Biochemist: The site on the bacterial chaperone Skp is a long helical surface where hydrophobic side chains lie among lysines, glutamates and glutamines. How does a minibinder cover the greasy parts without stranding polar groups away from water?

The target sequence is: MKKMGWVTGIALLVGGFLTGPALSTELKIGSVDIQKAVNECNAGKEAKKEITKEVEKFQRLIGEKQKELQTLKETLEKQAVMLNPDARTAKEKEYQGKVRDFQRWGEDYQNDLKQKQIEKERNISMNLQKVIQKLGADEGYTLILEKNEAIVLYASKVIDLTDRVIKLHDTQKK

The 63-residue starting binder is: MSEEMDRLMKEQFRLMGRMMMVSEKLFLNMGEDNSPESKRLRREKARLKRELAEAMAKLEALA

The predicted pose of the binder on its target:
């Protein structure tokens, strides 16, 4: 009976030694869908509302320009009845000049709106990247990847930080 | 006669308005650049740009 006690004690010590830490330092990897974050953050929602207002304004201005040109055409046609051929040609050239002015105005407006869209998206993306960098540093992330389906072929939802990044961005004061 | 000029000018109004609406829809979808809808909208915008350039060139030729 006494001989069996010491064997049990040795086996327990060996067992304890073999249970050493199999849990080494974990790599902490996150992913962020930047395009989703840009769209769903408060600044992105505000940017969409502003662009919608600008497009509605442009549609109204187009309607006003169309009415202006139609009224000018009708006025010049009434005046042309009392004019010689050279004067009629001059009135038609005046109308053509207004048509070219409209073309230039429309192109400039579209280019200006395109530049506004680019700048808004760029500014929001830059601010989100700062939030992501701070999150990664503060919480000990090894790597935070942009969710780009051309590069990242698989990522589980467990590592998805997108909603957290949106919340962090939207609680900042600026 | 300015009838052809009037037709081309109305076409320009329509094309500019349509292009702006397509550009807005692309901005509203900026998180889905590879979606079928965004790809369709980009193709439509390219088509509208060509049609507008044609209308503008025809108007300039009438001058």
């Amino acid at each position: 009976m006494k001989k069996m006690g010491w064997v049990t004690g040795i086996a327990l010590l060996v067992g304890g030694f073999l249970t050493g830490p199999a849990l080494s330092t974990e790599l902490k990897i996150g992913s962020v869908d930047i395009q989703k974050a840009v769209n769903e953050c408060n600044a992105g929602k505000e940017a969409k509302k502003e662009i919608t207002k600008e497009v509605e304004k442009f549609q109204r201005l187009i309607g006003e320009k169309q009415k202006e040109l139609q009224t000018l055409k009708e006025t010049l046609e009434k005046q042309a009845v009392m004019l010689n051929p050279d004067a009629r040609t001059a009135k038609e050239k005046e109308y053509q000049g207004k048509v070219r002015d409209f073309q230039r105005w429309g192109e400039d407006y579209q280019n200006d709106l395109k530049q506004k869209q680019i700048e808004k998206e760029r500014n929001i993306s830059m601010n989100l990247q700062k939030v992501i960098q701070k999150l990664g540093a503060d919480e000990g992330y090894t790597l935070i990847l942009e969710k780009n389906e051309a590069i990242v072929l698989y990522a589980s939802k467990v590592i998805d930080l997108t909603d957290r990044v949106i919340k962090l961005h939207d609680t900042q004061k600026k | 006669m300015s009838e052809e000029m009037d037709r081309l000018m109305k076409e320009q109004f329509r094309l500019m308005g349509r292009m702006m609406m397509v550009s807005e829809k692309l901005f509203l979808n900026m998180g889905e650049d590879n979606s079928p809808e965004s790809k369709r909208l980009r193709r439509e915008k390219a088509r509208l740009k060509r049609e507008l350039a044609e209308a503008m060139a025809k108007l300039e030729a009438l001058a």

Structural biologist: We can compare mutants, each against the template, meaning the best design up to that point. All structures and effects of sequence changes here are inferred from computational predictions, and none is measured.

Biochemist: What does M16F+M21L do, in the binder's first helix?

Structural biologist: Predicted affinity increases. M16 touches the target's F102 and G106, while the phenylalanine also reaches F58, Q103, E107 and Q110. L21 rests against target Q59, which methionine only grazes. The ring plausibly fills this surface better, though either replacement could be responsible. Both enter the template.

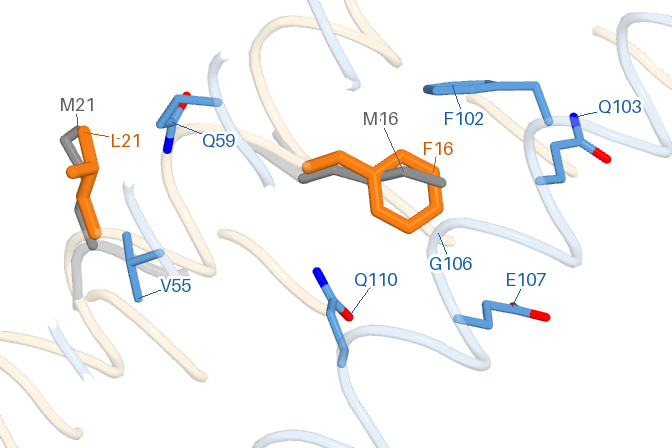
M16F+M21L near target Q59, F102 and Q110, with old side chains gray, new ones orange and target residues blue. Dashes in these pictures mark polar contacts in a single prediction; the text goes by what most predictions agree on, which may be fewer bonds.

Biochemist: And D6F+S23E, along the same helix?

Structural biologist: That gives a large predicted loss. F6 lies against the target's L69 and K73 but cannot replace the aspartate's salt bridge to K73. E23 gains a bridge to target K114, while binder E3 comes near the like-charged target E77. Poorer electrostatics at the helix's start may contribute, but neither replacement is isolated.

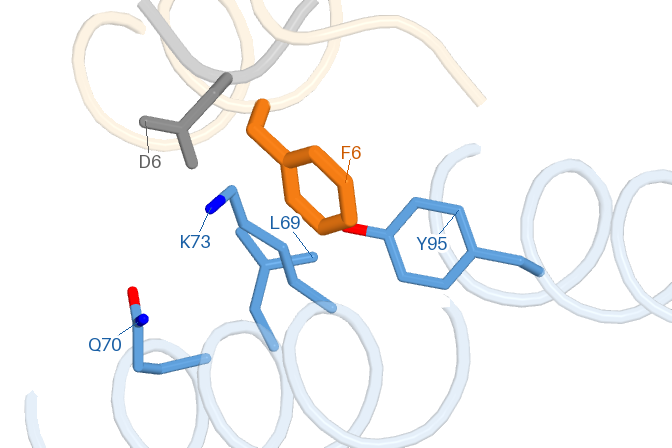
D6F beside target L69, Q70, K73 and Y95.

Biochemist: What about Q12R alone?

Structural biologist: It is predicted to weaken binding greatly. Q12, in the first helix, sits against target F102 and hydrogen-bonds to Q103. The mutant cannot be placed reliably, so I can only infer that a longer, positive side chain fits poorly near the target's R100.

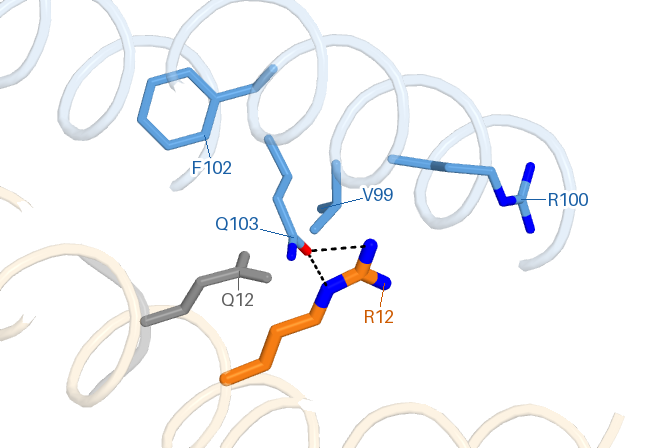
Q12R with target V99, R100, F102 and Q103.

Biochemist: How does F16Y+F27R fare?

Structural biologist: Predicted binding is sharply reduced, and no dependable pose emerges. In the template, F27 lies late in the first helix, against the target's A47, K48, I51 and Q117. Arginine brings a charge there, while tyrosine adds a hydroxyl to the closely surrounded ring at binder position 16. This pair cannot separate the two effects.

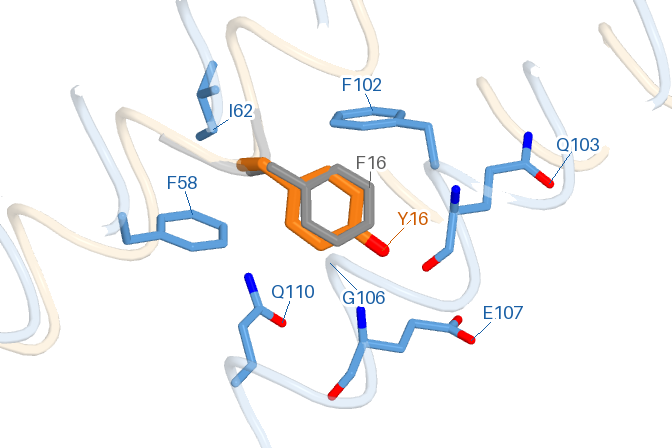
F16Y laid onto the template's pose, among target F58, F102 and Q110.

Biochemist: What happens with F13S+F16S?

Structural biologist: There is a large predicted loss. These rings occupy neighboring turns of the first helix, with F13 covering the target's I62, K65, Q66, L69 and F102. The mutant's position is uncertain, but two small, polar serines presumably leave much of that hydrophobic surface uncovered.

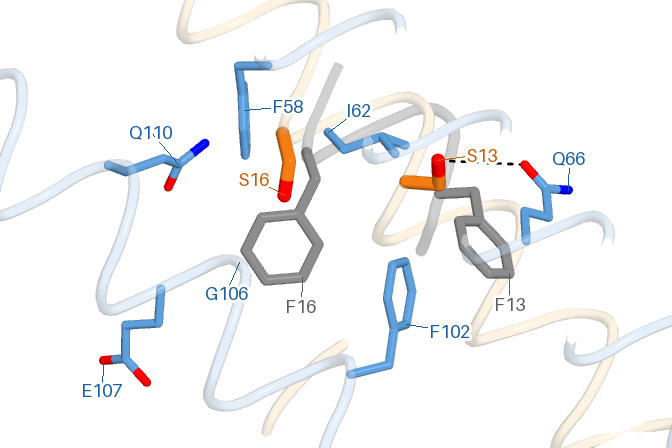
F13S+F16S facing target F58, I62, Q66 and F102.

Biochemist: What does F27R do by itself?

Structural biologist: Predicted affinity decreases steeply, again with no reliable placement. Arginine probably suits neither the nonpolar patch at target A47 and I51 nor the positive K48 beside it. It suffices to explain the F16Y+F27R result, leaving the effect of F16Y unknown.

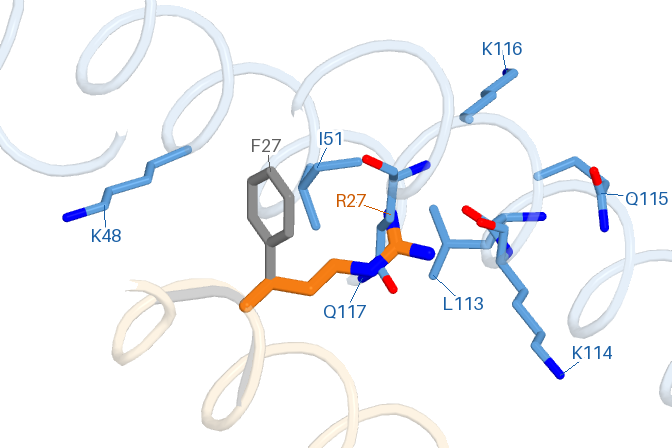
F27R laid onto the template's pose, near target K48, I51 and Q117.

Biochemist: And the adjacent replacements F16G+G17N?

Structural biologist: They are predicted to weaken binding severely. Glycine at 16 removes the ring that spans target F58 and F102, and tends to destabilize helices. Asparagine adds bulk where the backbone of binder G17 hydrogen-bonds to target Q59. Either could matter, and there is no trustworthy model of the complex to consult.

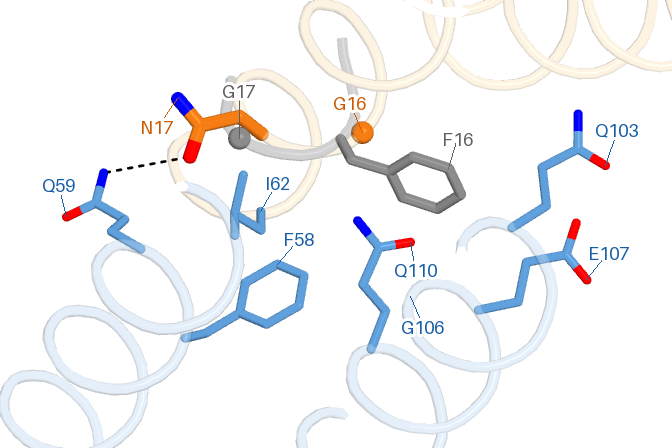
F16G+G17N with target F58, Q59, I62 and G106.

Biochemist: In the second helix, what is the effect of L59W?

Structural biologist: Predicted binding is improved. The leucine only brushes target V99 and Q103, whereas tryptophan lies against Q96, V99 and R100. Its broad ring seems to close a gap between this helix and the target, outweighing some packing lost by binder M5 and Q12 and the approach of binder D33 to the like-charged target E121. W59 joins the template.

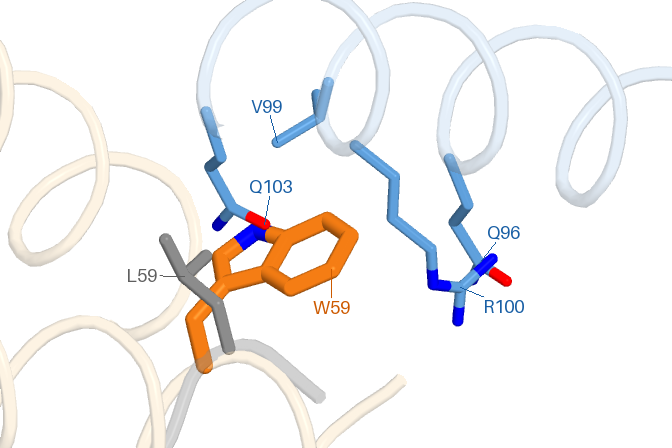
L59W beside target Q96, V99, R100 and Q103.

Biochemist: How does D6Q+W59D compare with that template?

Structural biologist: Predicted affinity decreases greatly, and the binder finds no convincing position. Glutamine lacks the charge for the salt bridge to target K73, and aspartate cannot cover V99 as tryptophan does. Any attraction to the nearby target R100 is apparently insufficient, though I cannot divide the loss between the replacements.

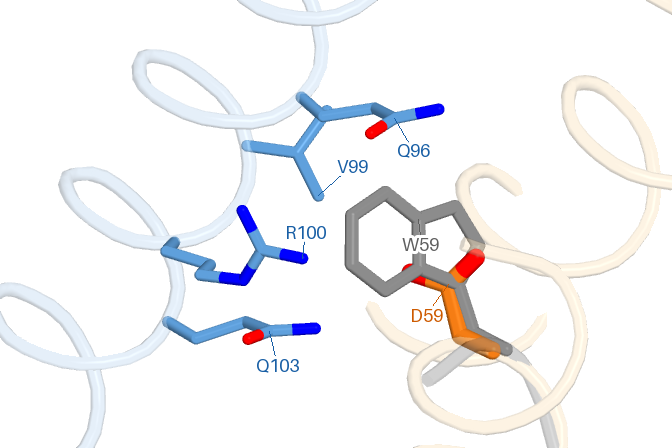
W59D laid onto the template's pose, near target Q96, V99 and R100.

Biochemist: What about an uncharged polar residue at 27, with F27N?

Structural biologist: This is another large predicted loss. The phenylalanine's contacts around target A47, K48 and I51 disappear, and asparagine forms no lasting ones. Binder S23 also loses its backbone hydrogen bond with target Q117. Together with F27R, this suggests that losing the hydrophobic ring is costly even without an added charge.

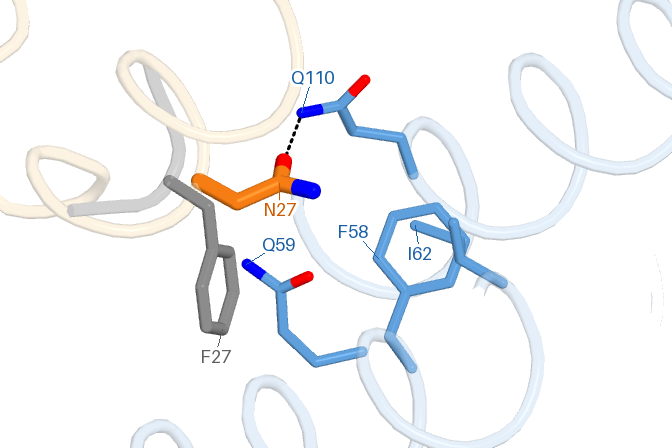
F27N with the old binder laid onto the new pose, near target F58, Q59, I62 and Q110.

Biochemist: And M19L, midway along the first helix?

Structural biologist: Predicted binding is essentially unchanged. Both side chains rest on target Q110, so leucine appears to do the same job. The template keeps methionine.

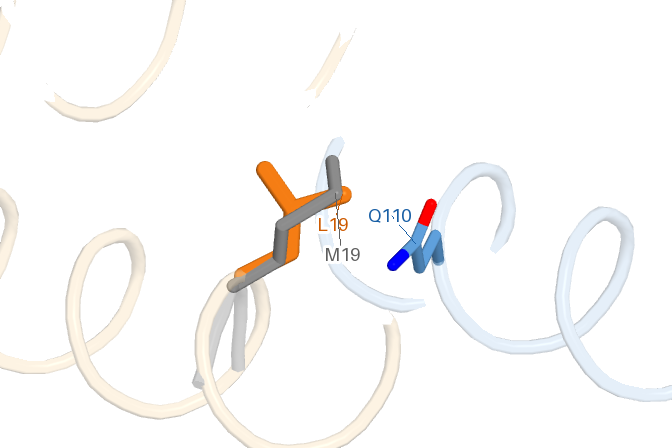
M19L next to target Q110.

Biochemist: What comes of M19T+F27L?

Structural biologist: Predicted binding is reduced, and the binder adopts a different pose. L27 meets target V55, F58, Q110 and L113, away from the patch that F27 occupies. T19 leaves target Q110 and only skims Q103. Leucine may be too small to hold the original arrangement, but threonine could also contribute.

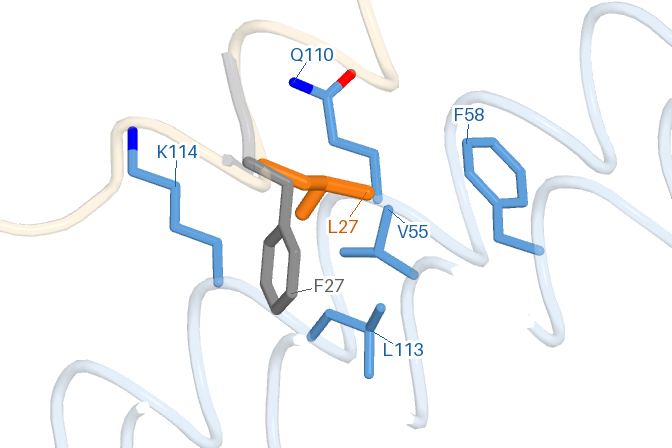
F27L with the old binder laid onto the new pose, among target V55, F58, Q110 and L113.

Biochemist: How about M20N+A63N, in the first helix and at the C terminus?

Structural biologist: Predicted affinity stays about level. M20 touches the target's V55, F58, Y109, Q110 and L113. Asparagine gives up Q110 and L113 but hydrogen-bonds to Q59, Y109 and the backbone of V55, while N63 adds a hydrogen bond to target Q96. These bonds may offset the lost packing. Neither replacement is kept.

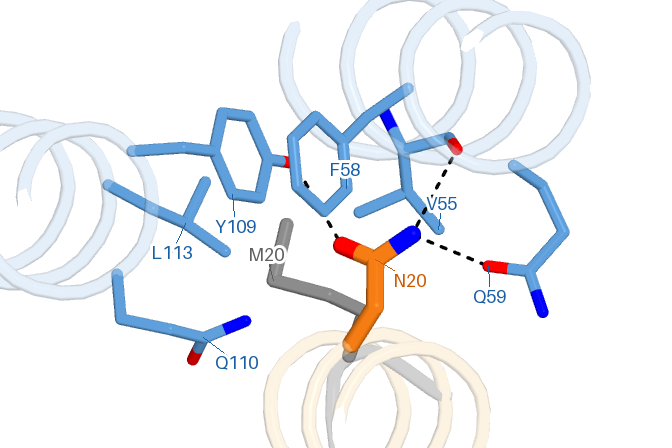
M20N among target V55, F58, Q59 and Y109.

Biochemist: What does A63V do at that terminus?

Structural biologist: It brings no appreciable predicted change. Valine sits against target Q96 just as alanine does, and its extra bulk finds no new partner. Alanine stays.

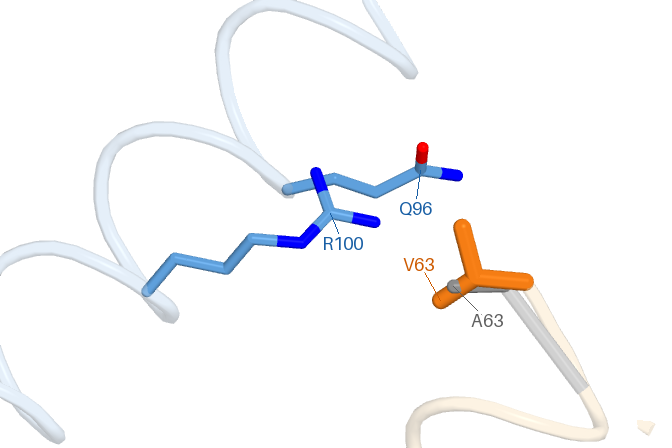
A63V near target Q96 and R100.

Biochemist: And M56Y, in the second helix?

Structural biologist: That is predicted to weaken binding. Methionine touches target Q103 and E107, but tyrosine retains only Q103. Binder F16 also loses contact with target E107, and binder M9 with target F102. The rigid ring may disturb neighboring packing that flexible methionine accommodates.

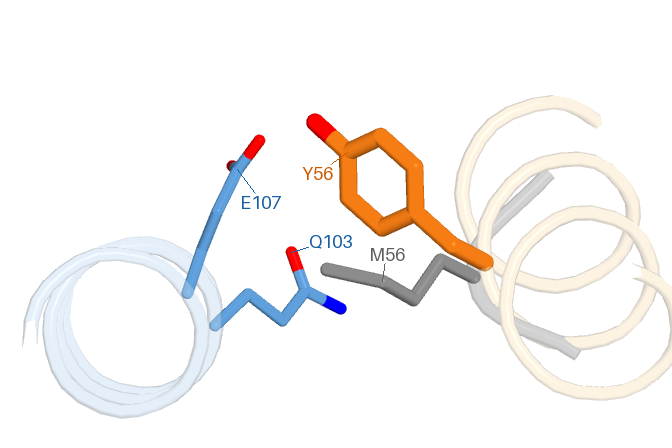
M56Y beside target Q103 and E107.

Biochemist: What about E24D+L28R, toward the end of the first helix?

Structural biologist: Predicted binding is about the same. D24 preserves the glutamate's hydrogen bond to target T52 and its packing on T52 and V55. R28 keeps the backbone hydrogen bond to target K48, trading leucine's packing there for a hydrogen bond to T52. These exchanges and others elsewhere seem to balance, and the template stands.

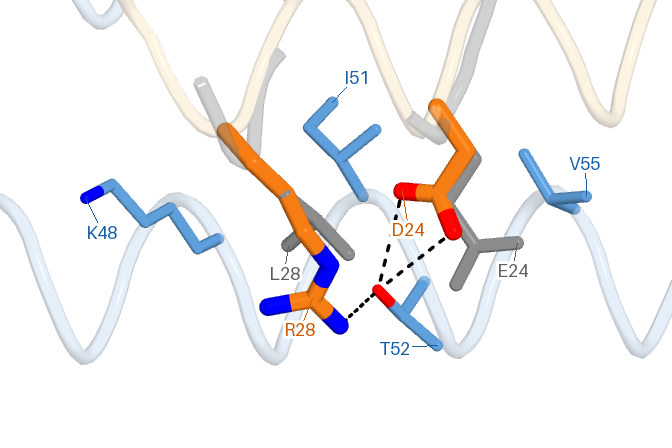
E24D+L28R with target K48, I51, T52 and V55.

Biochemist: At the N terminus, how does M1A fare?

Structural biologist: Predicted affinity hardly moves. M1 touches target K73 and Y95, while alanine makes no persistent contact. A chain end is often mobile, which may be why those contacts count for little. The replacement is not carried forward.

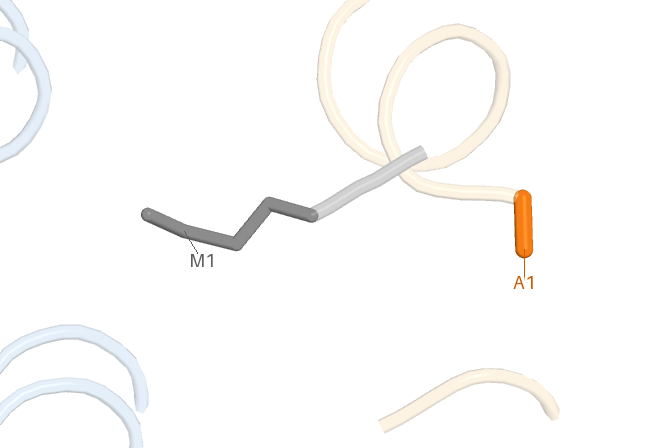
M1A with the old binder laid onto the new pose and no target residue close enough to draw.

Biochemist: What is the result for G17H+M20L?

Structural biologist: It is a predicted loss. Histidine only grazes target Q59 and lacks glycine's backbone hydrogen bond to it. L20 keeps target V55, F58 and Y109 and adds Q59, but no longer reaches Q110 or L113. M20N+A63N tolerates losing that reach, so I suspect histidine's bulk, although leucine also lacks asparagine's hydrogen bonds.

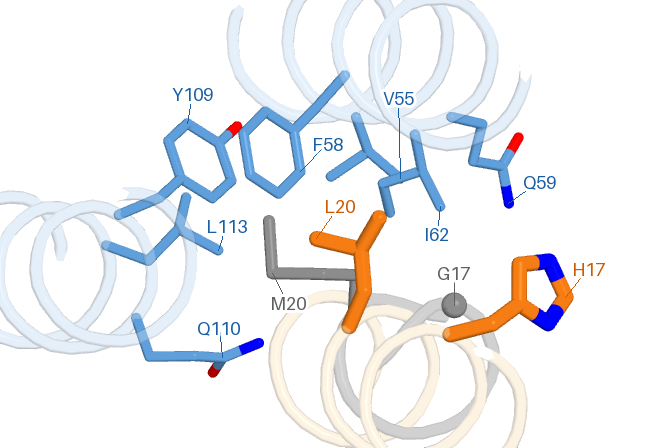
G17H+M20L near target V55, F58, Q59 and Y109.

Biochemist: And G17S+D33P, which includes the loop between the helices?

Structural biologist: This pair is predicted to strengthen binding. S17 keeps the backbone hydrogen bond to target Q59 and adds one through its side chain. P33 removes a negative charge near target E121 and rests on Q35, while binder F27 exchanges contact with target K120 for E121. The added bond and the relieved repulsion are both plausible causes, and both replacements enter the template.

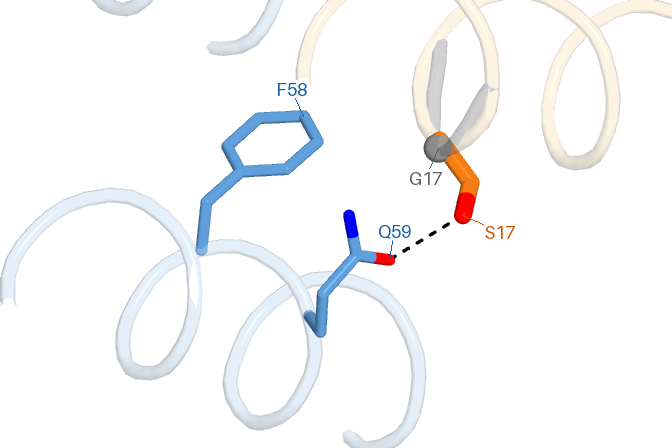
G17S beside target F58 and Q59.

Biochemist: Which design ranks highest overall?

Structural biologist: The one carrying M16F+G17S+M21L+D33P+L59W. Its predicted binding is far better than the starting binder's, and its interface is modelled with confidence.

Its sequence is: MSEEMDRLMKEQFRLFSRMMLVSEKLFLNMGEPNSPESKRLRREKARLKRELAEAMAKWEALA

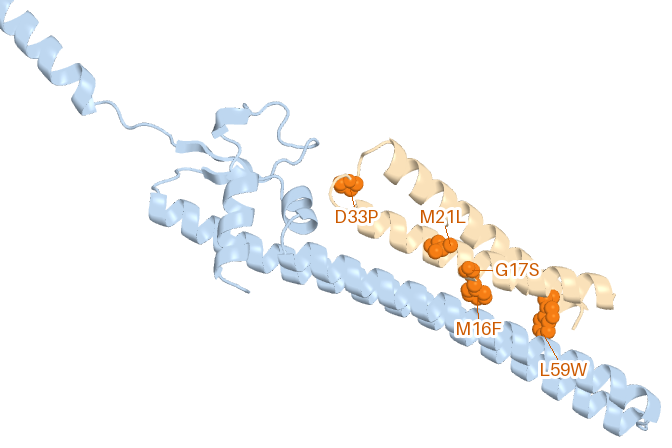
The whole final complex, with the target pale blue, the binder pale orange and side chains that differ from the start as orange spheres.

Biochemist: So what does this target want from a binder?

Structural biologist: The predictions favor a row of aromatic rings along the first helix: F13 against target I62 and L69, F16 across target F58 and F102, and F27 on target A47 and I51. The second helix adds W59 over target Q96, V99 and R100. The evidence is cleanest for F27 and W59, since positions 13 and 16 change only in paired replacements.

Around these rings, they favor matched polar partners: binder D6 with target K73, Q12 with target Q103, and a small residue such as serine at 17 with target Q59. Methionine is preferred to tyrosine at 56, and the best design has an uncharged proline at 33. Binder positions 1, 19, 20, 24, 28 and 63 tolerate at least some change. The predictions argue against small or charged residues in place of the rings, against arginine at 12 and, more tentatively, against bulk at 17 or an acidic side chain beside target E121.